Researcher: The target is the prophage CP4-57 regulatory protein AlpA.

Target sequence: MGAHEIRERLGGVSRQRAYQITSRPDFPPPVANLAQGKIWHAKDVEAWMIAHDRPLTDTRPLPR

Starting nanobody, numbered sequentially: QVQLVESGGGLVQAGGSLRLSCAASGSISSISDMGWYRQAPGKERELVAAISMRVDVTYYADSVKGRFTISRDNAKNTVYLQMNSLKPEDTAVYYCAARLSYLSPKYWGQGTQVTVSS

Structure prediction before any mutation:
């Protein structure tokens, strides 16, 4: 899955917000780096998402 | 909107087993993942197990690995928690939860009591 699919799975977040999340040290590494961007295995991203529980009101804004 | 209804709780002796069920209704095609949480008296609610509704992926807290199994039945829109080798420290109210995406608020069931006696 690419960055667009990840943004949708996160809840339709901005490109900047998705970049911050996918750049975390604990986020799974991409399996490919294409001219159009990075590609991840769907299972790796889904495993990361279900292991990371967020409070209902945790909507901290992006830096800047 | 999503409604969640838990069942299967009760009183059981240590070493026993229970199976919890969580039936989902409403806008269920939009659910990304579901999970079980528990809250013991005087403690914060904690994630016990979670399952993706999109791919074949599960999560377990370390305290329940090897004893609890989460599964789903897509035809019934139901998620199960099989709890084996139960211990008194597993005593809690167990809540089913669902979310539509990673950053979305969760939908919660009413909870079902599990009591494990020694």

Every structure and every effect on binding here is computed, not measured.

Is the I51R, Y102V, L103E candidate a better binder than the starting design, our incumbent?

Modeller: No, it is predicted to be poorer, with no reliable pose. In the binder's CDR3, Tyr102 rests against the target's Leu10, Trp48, Met49 and His52, while Leu103 forms a backbone hydrogen bond with Leu10. Valine may cover too little of that largely hydrophobic patch, but the new charges at 103 and at peripheral CDR2 position 51 could also matter.

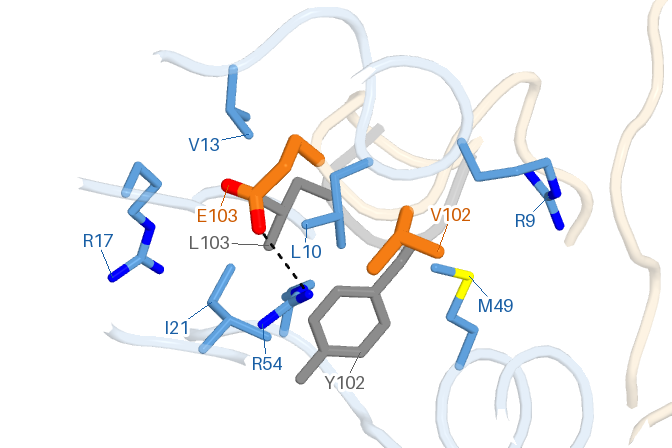
Y102V and L103E near target Arg9, Leu10 and Met49, with old side chains gray, new ones orange and target residues blue. Throughout, dashed lines are the polar contacts of just the one model drawn; the text goes by what most predictions agree on, which may be fewer bonds.

Researcher: What's the likely effect of Y59T, S101R and L103I?

Modeller: Likely a loss in binding, and the placement is uncertain. CDR2's Tyr59 lies against target Ile50 and Ala51, which threonine may struggle to reach. CDR3's Ser101 skims target Arg9, so an arginine there risks repulsion.

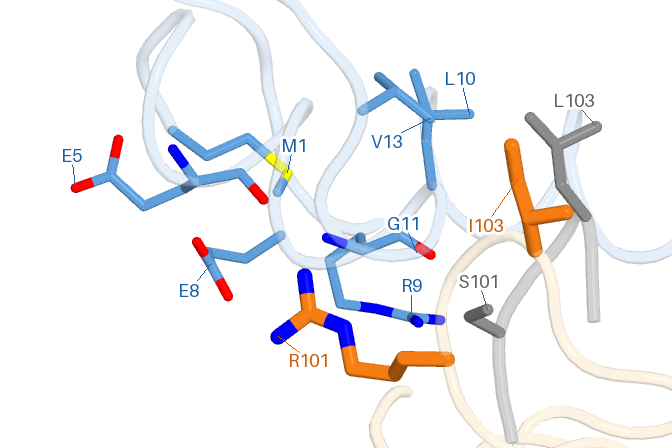
L103I and S101R overlaid on the earlier pose, near target Arg9, Leu10 and Gly11.

Researcher: Does binding survive D56N, V57S and Y102W intact?

Modeller: No, it is predicted to weaken, without a dependable pose. In CDR2, Asp56 only grazes target Lys43, but Val57 nestles against Lys43, Ala47 and Ile50. Serine gives up that nonpolar surface, and tryptophan may fit poorly at 102.

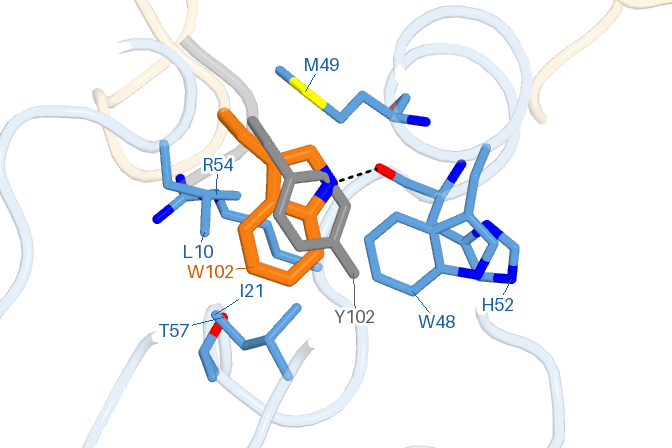
Y102W near target Leu10, Trp48, Met49 and His52.

Researcher: Does the A50W, R99F, S101W candidate beat the incumbent?

Modeller: No, it is expected to bind less well, and no convincing complex emerges. CDR3's Arg99 hydrogen-bonds to the target backbone at Met49 and His52, which a phenylalanine side chain cannot do. The tryptophans also add bulk where small residues only brush the target.

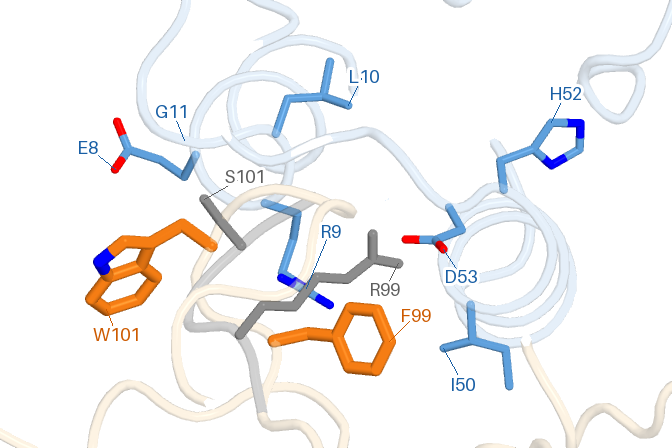
S101W and R99F overlaid on the earlier pose, near target Arg9, His52 and Asp53.

Researcher: What should we expect from V57F, R99L and Y102Q?

Modeller: A predicted loss, with the pose unresolved. Leucine also lacks the hydrogen-bonding groups of the binder's Arg99. Since the packing residues Val57 and Tyr102 change too, the blame can't be assigned.

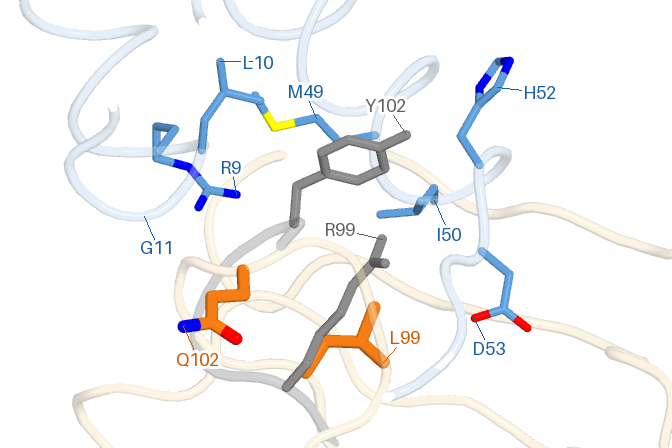
Y102Q and R99L overlaid on the earlier pose, near target Leu10, Met49 and His52.

Researcher: Does binding hold up under I51L, R54N and L103P?

Modeller: No, modelled binding weakens and the placement is unreliable. Asparagine removes the like-charge pairing of CDR2's Arg54 with target Arg9, but may sacrifice their packing too. Proline has no backbone NH and could disrupt the binder's main-chain bond to target Leu10.

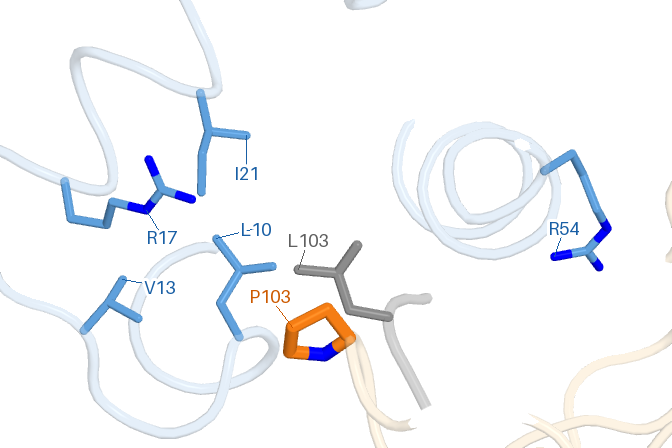
L103P near target Leu10, Val13 and Ile21.

Researcher: Is the S52R, R54E, Y102D version a better binder?

Modeller: No, it is predicted to be poorer and finds no trustworthy pose. CDR2's Ser52 lies near target Glu46 and binder Arg54 near target Arg9, so both swaps look complementary in charge. Any benefit may be outweighed by putting a short, charged aspartate against target Leu10 and Trp48.

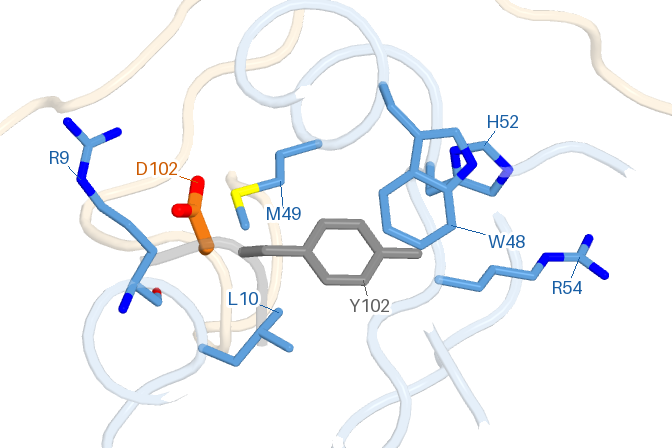
Y102D near target Leu10, Trp48 and Met49.

Researcher: What's the likely effect of R54G, L100V and S101R?

Modeller: Likely a loss, with no clear pose. CDR3's Leu100 has no consistent contact to lose. Glycine strips away the side chain that packs against target Arg9, while Arg101 could bring a positive charge back beside it.

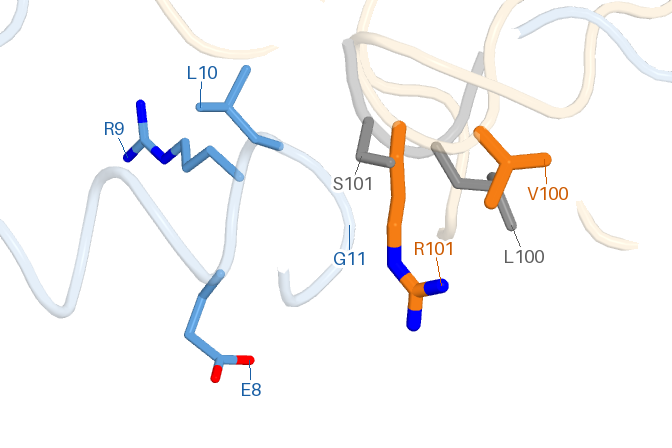
S101R and L100V near target Glu8, Arg9 and Leu10.

Researcher: Does binding survive A50R, Y102K and S104K intact?

Modeller: Yes, and it is predicted to improve, so this becomes the incumbent. CDR2's Ala50 only brushes target Ile50, whereas Arg50 packs against it, hydrogen-bonds to its backbone and forms a salt bridge with target Asp53. Lys104 gains a backbone bond to Asp53, where serine has no stable contact.

The pose shifts. Lys102 merely grazes the target, and Leu103 takes over the patch around Trp48 and Met49, giving up its backbone bond to Leu10. Binder Asp33 and Glu44 gain salt bridges to target Arg9 and Arg64, although Asp33 also nears the like-charged Glu46 and binder Lys106 loses its bridge to Asp53. Arg50 is a plausible contributor, but no mutation is isolated.

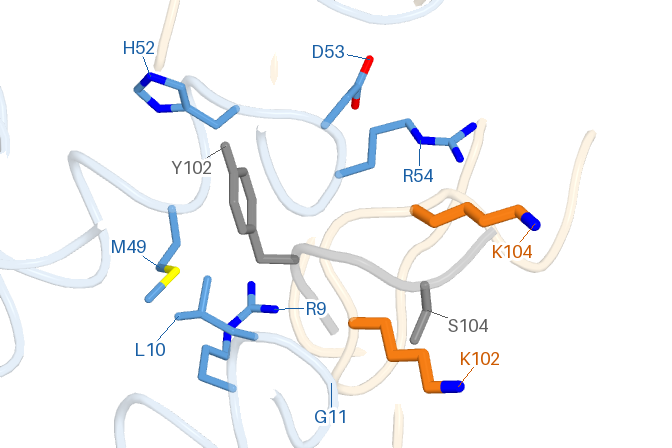
Y102K and S104K near target Arg9, Gly11 and Asp53.

Researcher: Does the Y59E, L100I, L103I candidate bind better than this incumbent?

Modeller: No, it is predicted to be far poorer, with no credible pose. Glutamate puts a charge where the binder's Tyr59 meets nonpolar target Ile50 and Ala51. Leu103 now packs extensively, so even isoleucine's different branching might be costly.

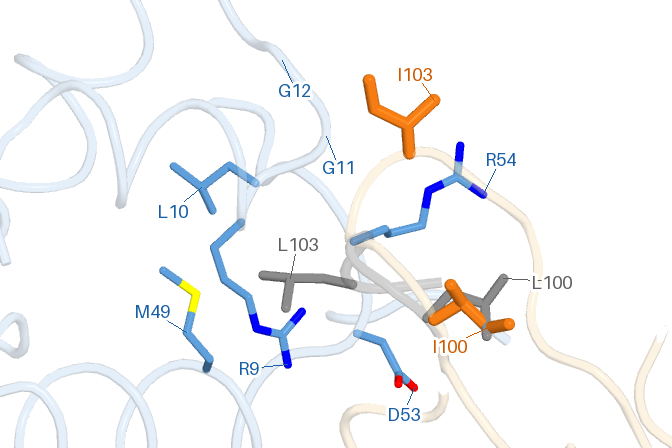
L103I and L100I overlaid on the earlier pose, near target Arg9, Leu10 and Met49.

Researcher: What would D33F, V55W and R99E do?

Modeller: Likely a large loss, leaving the placement unsettled. Phenylalanine cannot keep the salt bridge from CDR1's Asp33 to target Arg9. Binder Arg99 now pairs with target Asp53, which glutamate would repel. Tryptophan may also crowd target Lys43 and Glu46, where CDR2's Val55 sits.

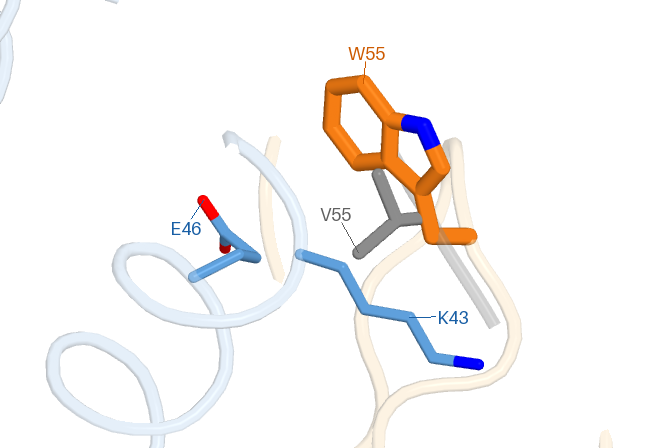
V55W overlaid on the earlier pose, near target Lys43 and Glu46.

Researcher: Does binding withstand R50L, L103Y and P105T?

Modeller: No, predicted binding falls sharply and no firm pose remains. Leucine can supply neither the hydrogen bond nor the salt bridge of binder Arg50. CDR3 changes as well, with a larger ring at 103 and the loss of rigid Pro105, which only skims target Asp53.

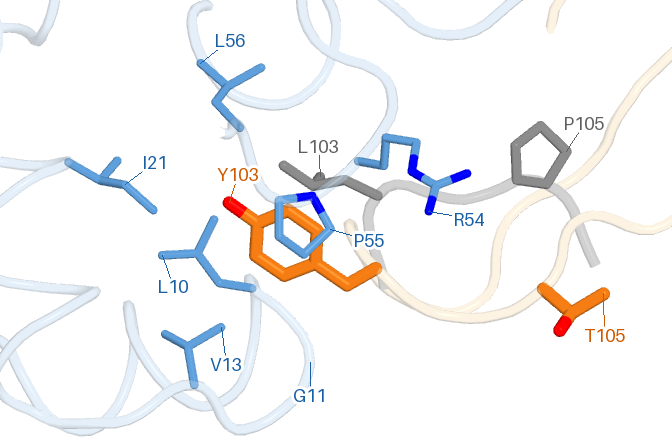
L103Y and P105T overlaid on the earlier pose, near target Leu10, Arg54 and Pro55.

Researcher: Is the T58M, K102Y, L103R version an improvement?

Modeller: No, it is predicted to be a poorer binder. The restored Tyr102 reclaims the patch around target Trp48 and bonds to Arg9's backbone. Arg103 contacts target Gly11 instead of that patch, and the salt bridges from binder Asp33 and Glu44 disappear. Met58, like threonine, just grazes target Ile50. The aromatic packing apparently doesn't make up for the losses.

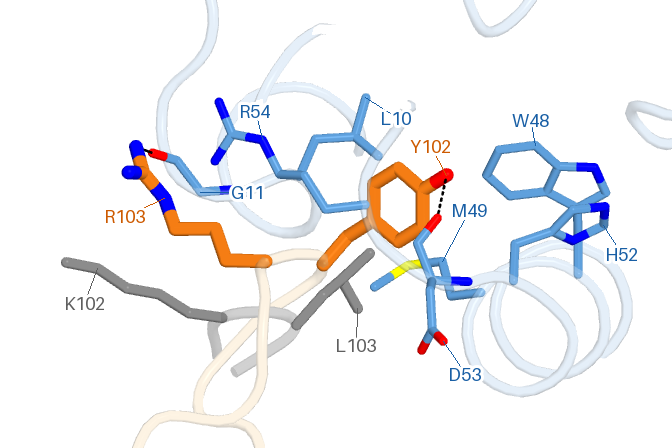
L103R and K102Y near target Leu10, Gly11 and Trp48.

Researcher: What's the likely effect of S52L, T58N and K104E?

Modeller: Likely a large loss, with no reliable placement. The binder's Ser52 now hydrogen-bonds to target Glu46, which leucine's side chain cannot do. Lys104 bonds to target Asp53 through its backbone, but glutamate would put a like charge nearby.

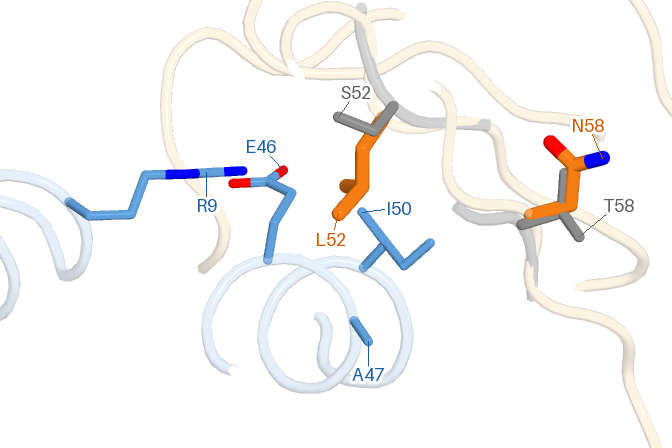
S52L and T58N overlaid on the earlier pose, near target Glu46 and Ile50.

Researcher: Does binding come through D33T, D56R and L100Y intact?

Modeller: No, it is expected to weaken greatly, and the pose is uncertain. Threonine lacks the charge that pairs binder Asp33 with target Arg9, and Arg56 could repel target Lys43. Leu100 has only a glancing contact, which says little about tyrosine there.

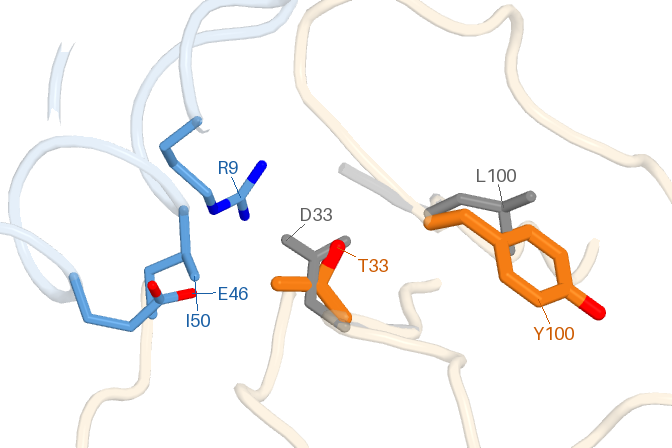
D33T and L100Y overlaid on the earlier pose, near target Arg9, Glu46 and Ile50.

Researcher: Does the V57L, T58S, L103E candidate outdo the incumbent?

Modeller: No, it is predicted to be much poorer, without a convincing pose. The CDR2 mutations are conservative, though Val57 fits closely against target Ala47 and Ile50. The likelier problem is a charged glutamate where Leu103 meets target Leu10, Trp48 and Met49, close to acidic Asp53.

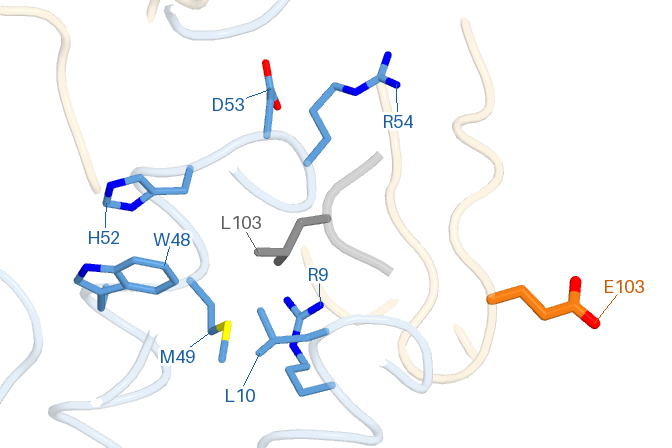
L103E overlaid on the earlier pose, near target Leu10, Trp48 and Asp53.

Researcher: What should we expect from I51L, S101A and K104S?

Modeller: A large predicted gain, making this the incumbent. The mutated residues' own contacts don't explain it: Leu51 barely reaches target Ile50, Ala101 loses serine's hydrogen bond to target Arg9, and the restored Ser104 loses the backbone bond to Asp53.

Nearby, however, binder Lys102 gains a backbone bond to Arg9 and packs against Leu10, while Ser32 settles against Arg9. Binder Asp33 is relieved of its like-charge contact with Glu46, though Glu44's salt bridge and Arg99's bond to His52 go. The mutations may together let the loops seat better.

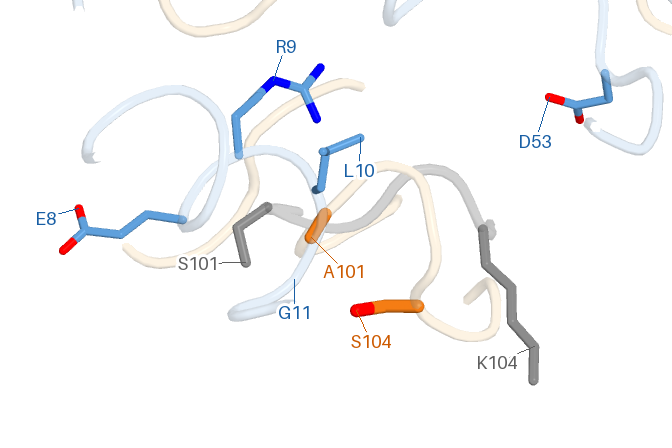
S101A and K104S near target Arg9, Leu10 and Asp53.

Researcher: Does binding survive T58A, Y59W and L103N intact?

Modeller: No, it is predicted to weaken severely, with no dependable pose. Binder Leu103 now both packs against target Leu10 and bonds to its backbone, and polar asparagine probably suits that neighbour poorly. Tryptophan could also disturb Tyr59's fit against target Ile50, Ala51 and His52, while Thr58 has little contact to lose.

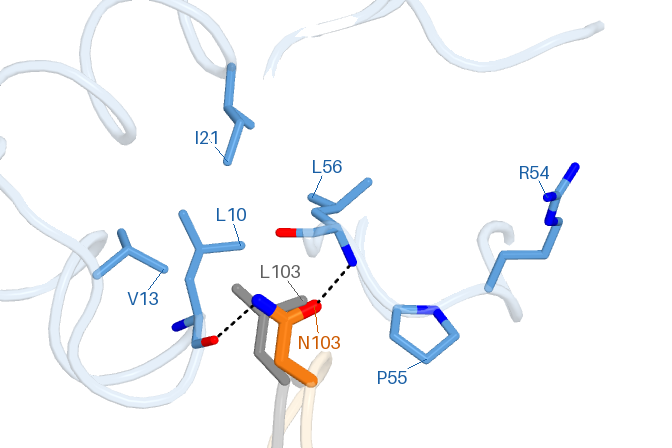
L103N near target Leu10, Val13 and Ile21.

Researcher: Which design is best overall?

Modeller: The one carrying A50R, I51L, S101A and Y102K. It is predicted to bind far better than the start, with a moderately confident interface.

Final sequence: QVQLVESGGGLVQAGGSLRLSCAASGSISSISDMGWYRQAPGKERELVARLSMRVDVTYYADSVKGRFTISRDNAKNTVYLQMNSLKPEDTAVYYCAARLAKLSPKYWGQGTQVTVSS

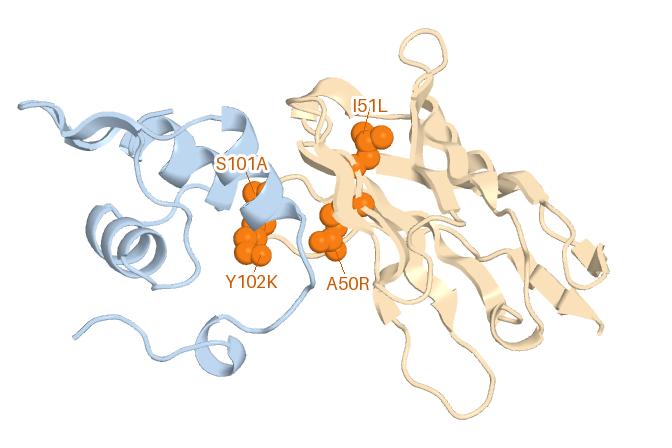
The final complex, with the target pale blue, the binder pale orange and side chains differing from the start as orange spheres.

Researcher: What does this target want from a binder?

Modeller: The predictions favor positive and hydrogen-bonding side chains around target Asp53, supplied by binder Arg50, Arg99, Lys106 and framework Tyr37. Both arginines also bond to the nearby target backbone. Target Arg9 takes an acidic partner in Asp33, while Glu46 takes a hydrogen bond from Ser52 and a salt bridge from binder Arg54.

They also favor nonpolar packing by Val55, Val57 and Tyr59 along the target's Lys43 to His52 stretch, and backbone pairing of binder 102 and 103 with target Arg9 and Leu10. Position 102 needn't be aromatic, since lysine packs against Leu10, Trp48 and Met49, probably through its long carbon chain. A small residue is preferred at 101, and leucine at 103.

The predictions argue against replacing Asp33, Arg50, Arg99 or Leu103, adding bulk at 101, or placing acidic side chains against the hydrophobic patch or Asp53. Because the mutations come in groups, these preferences remain inferences.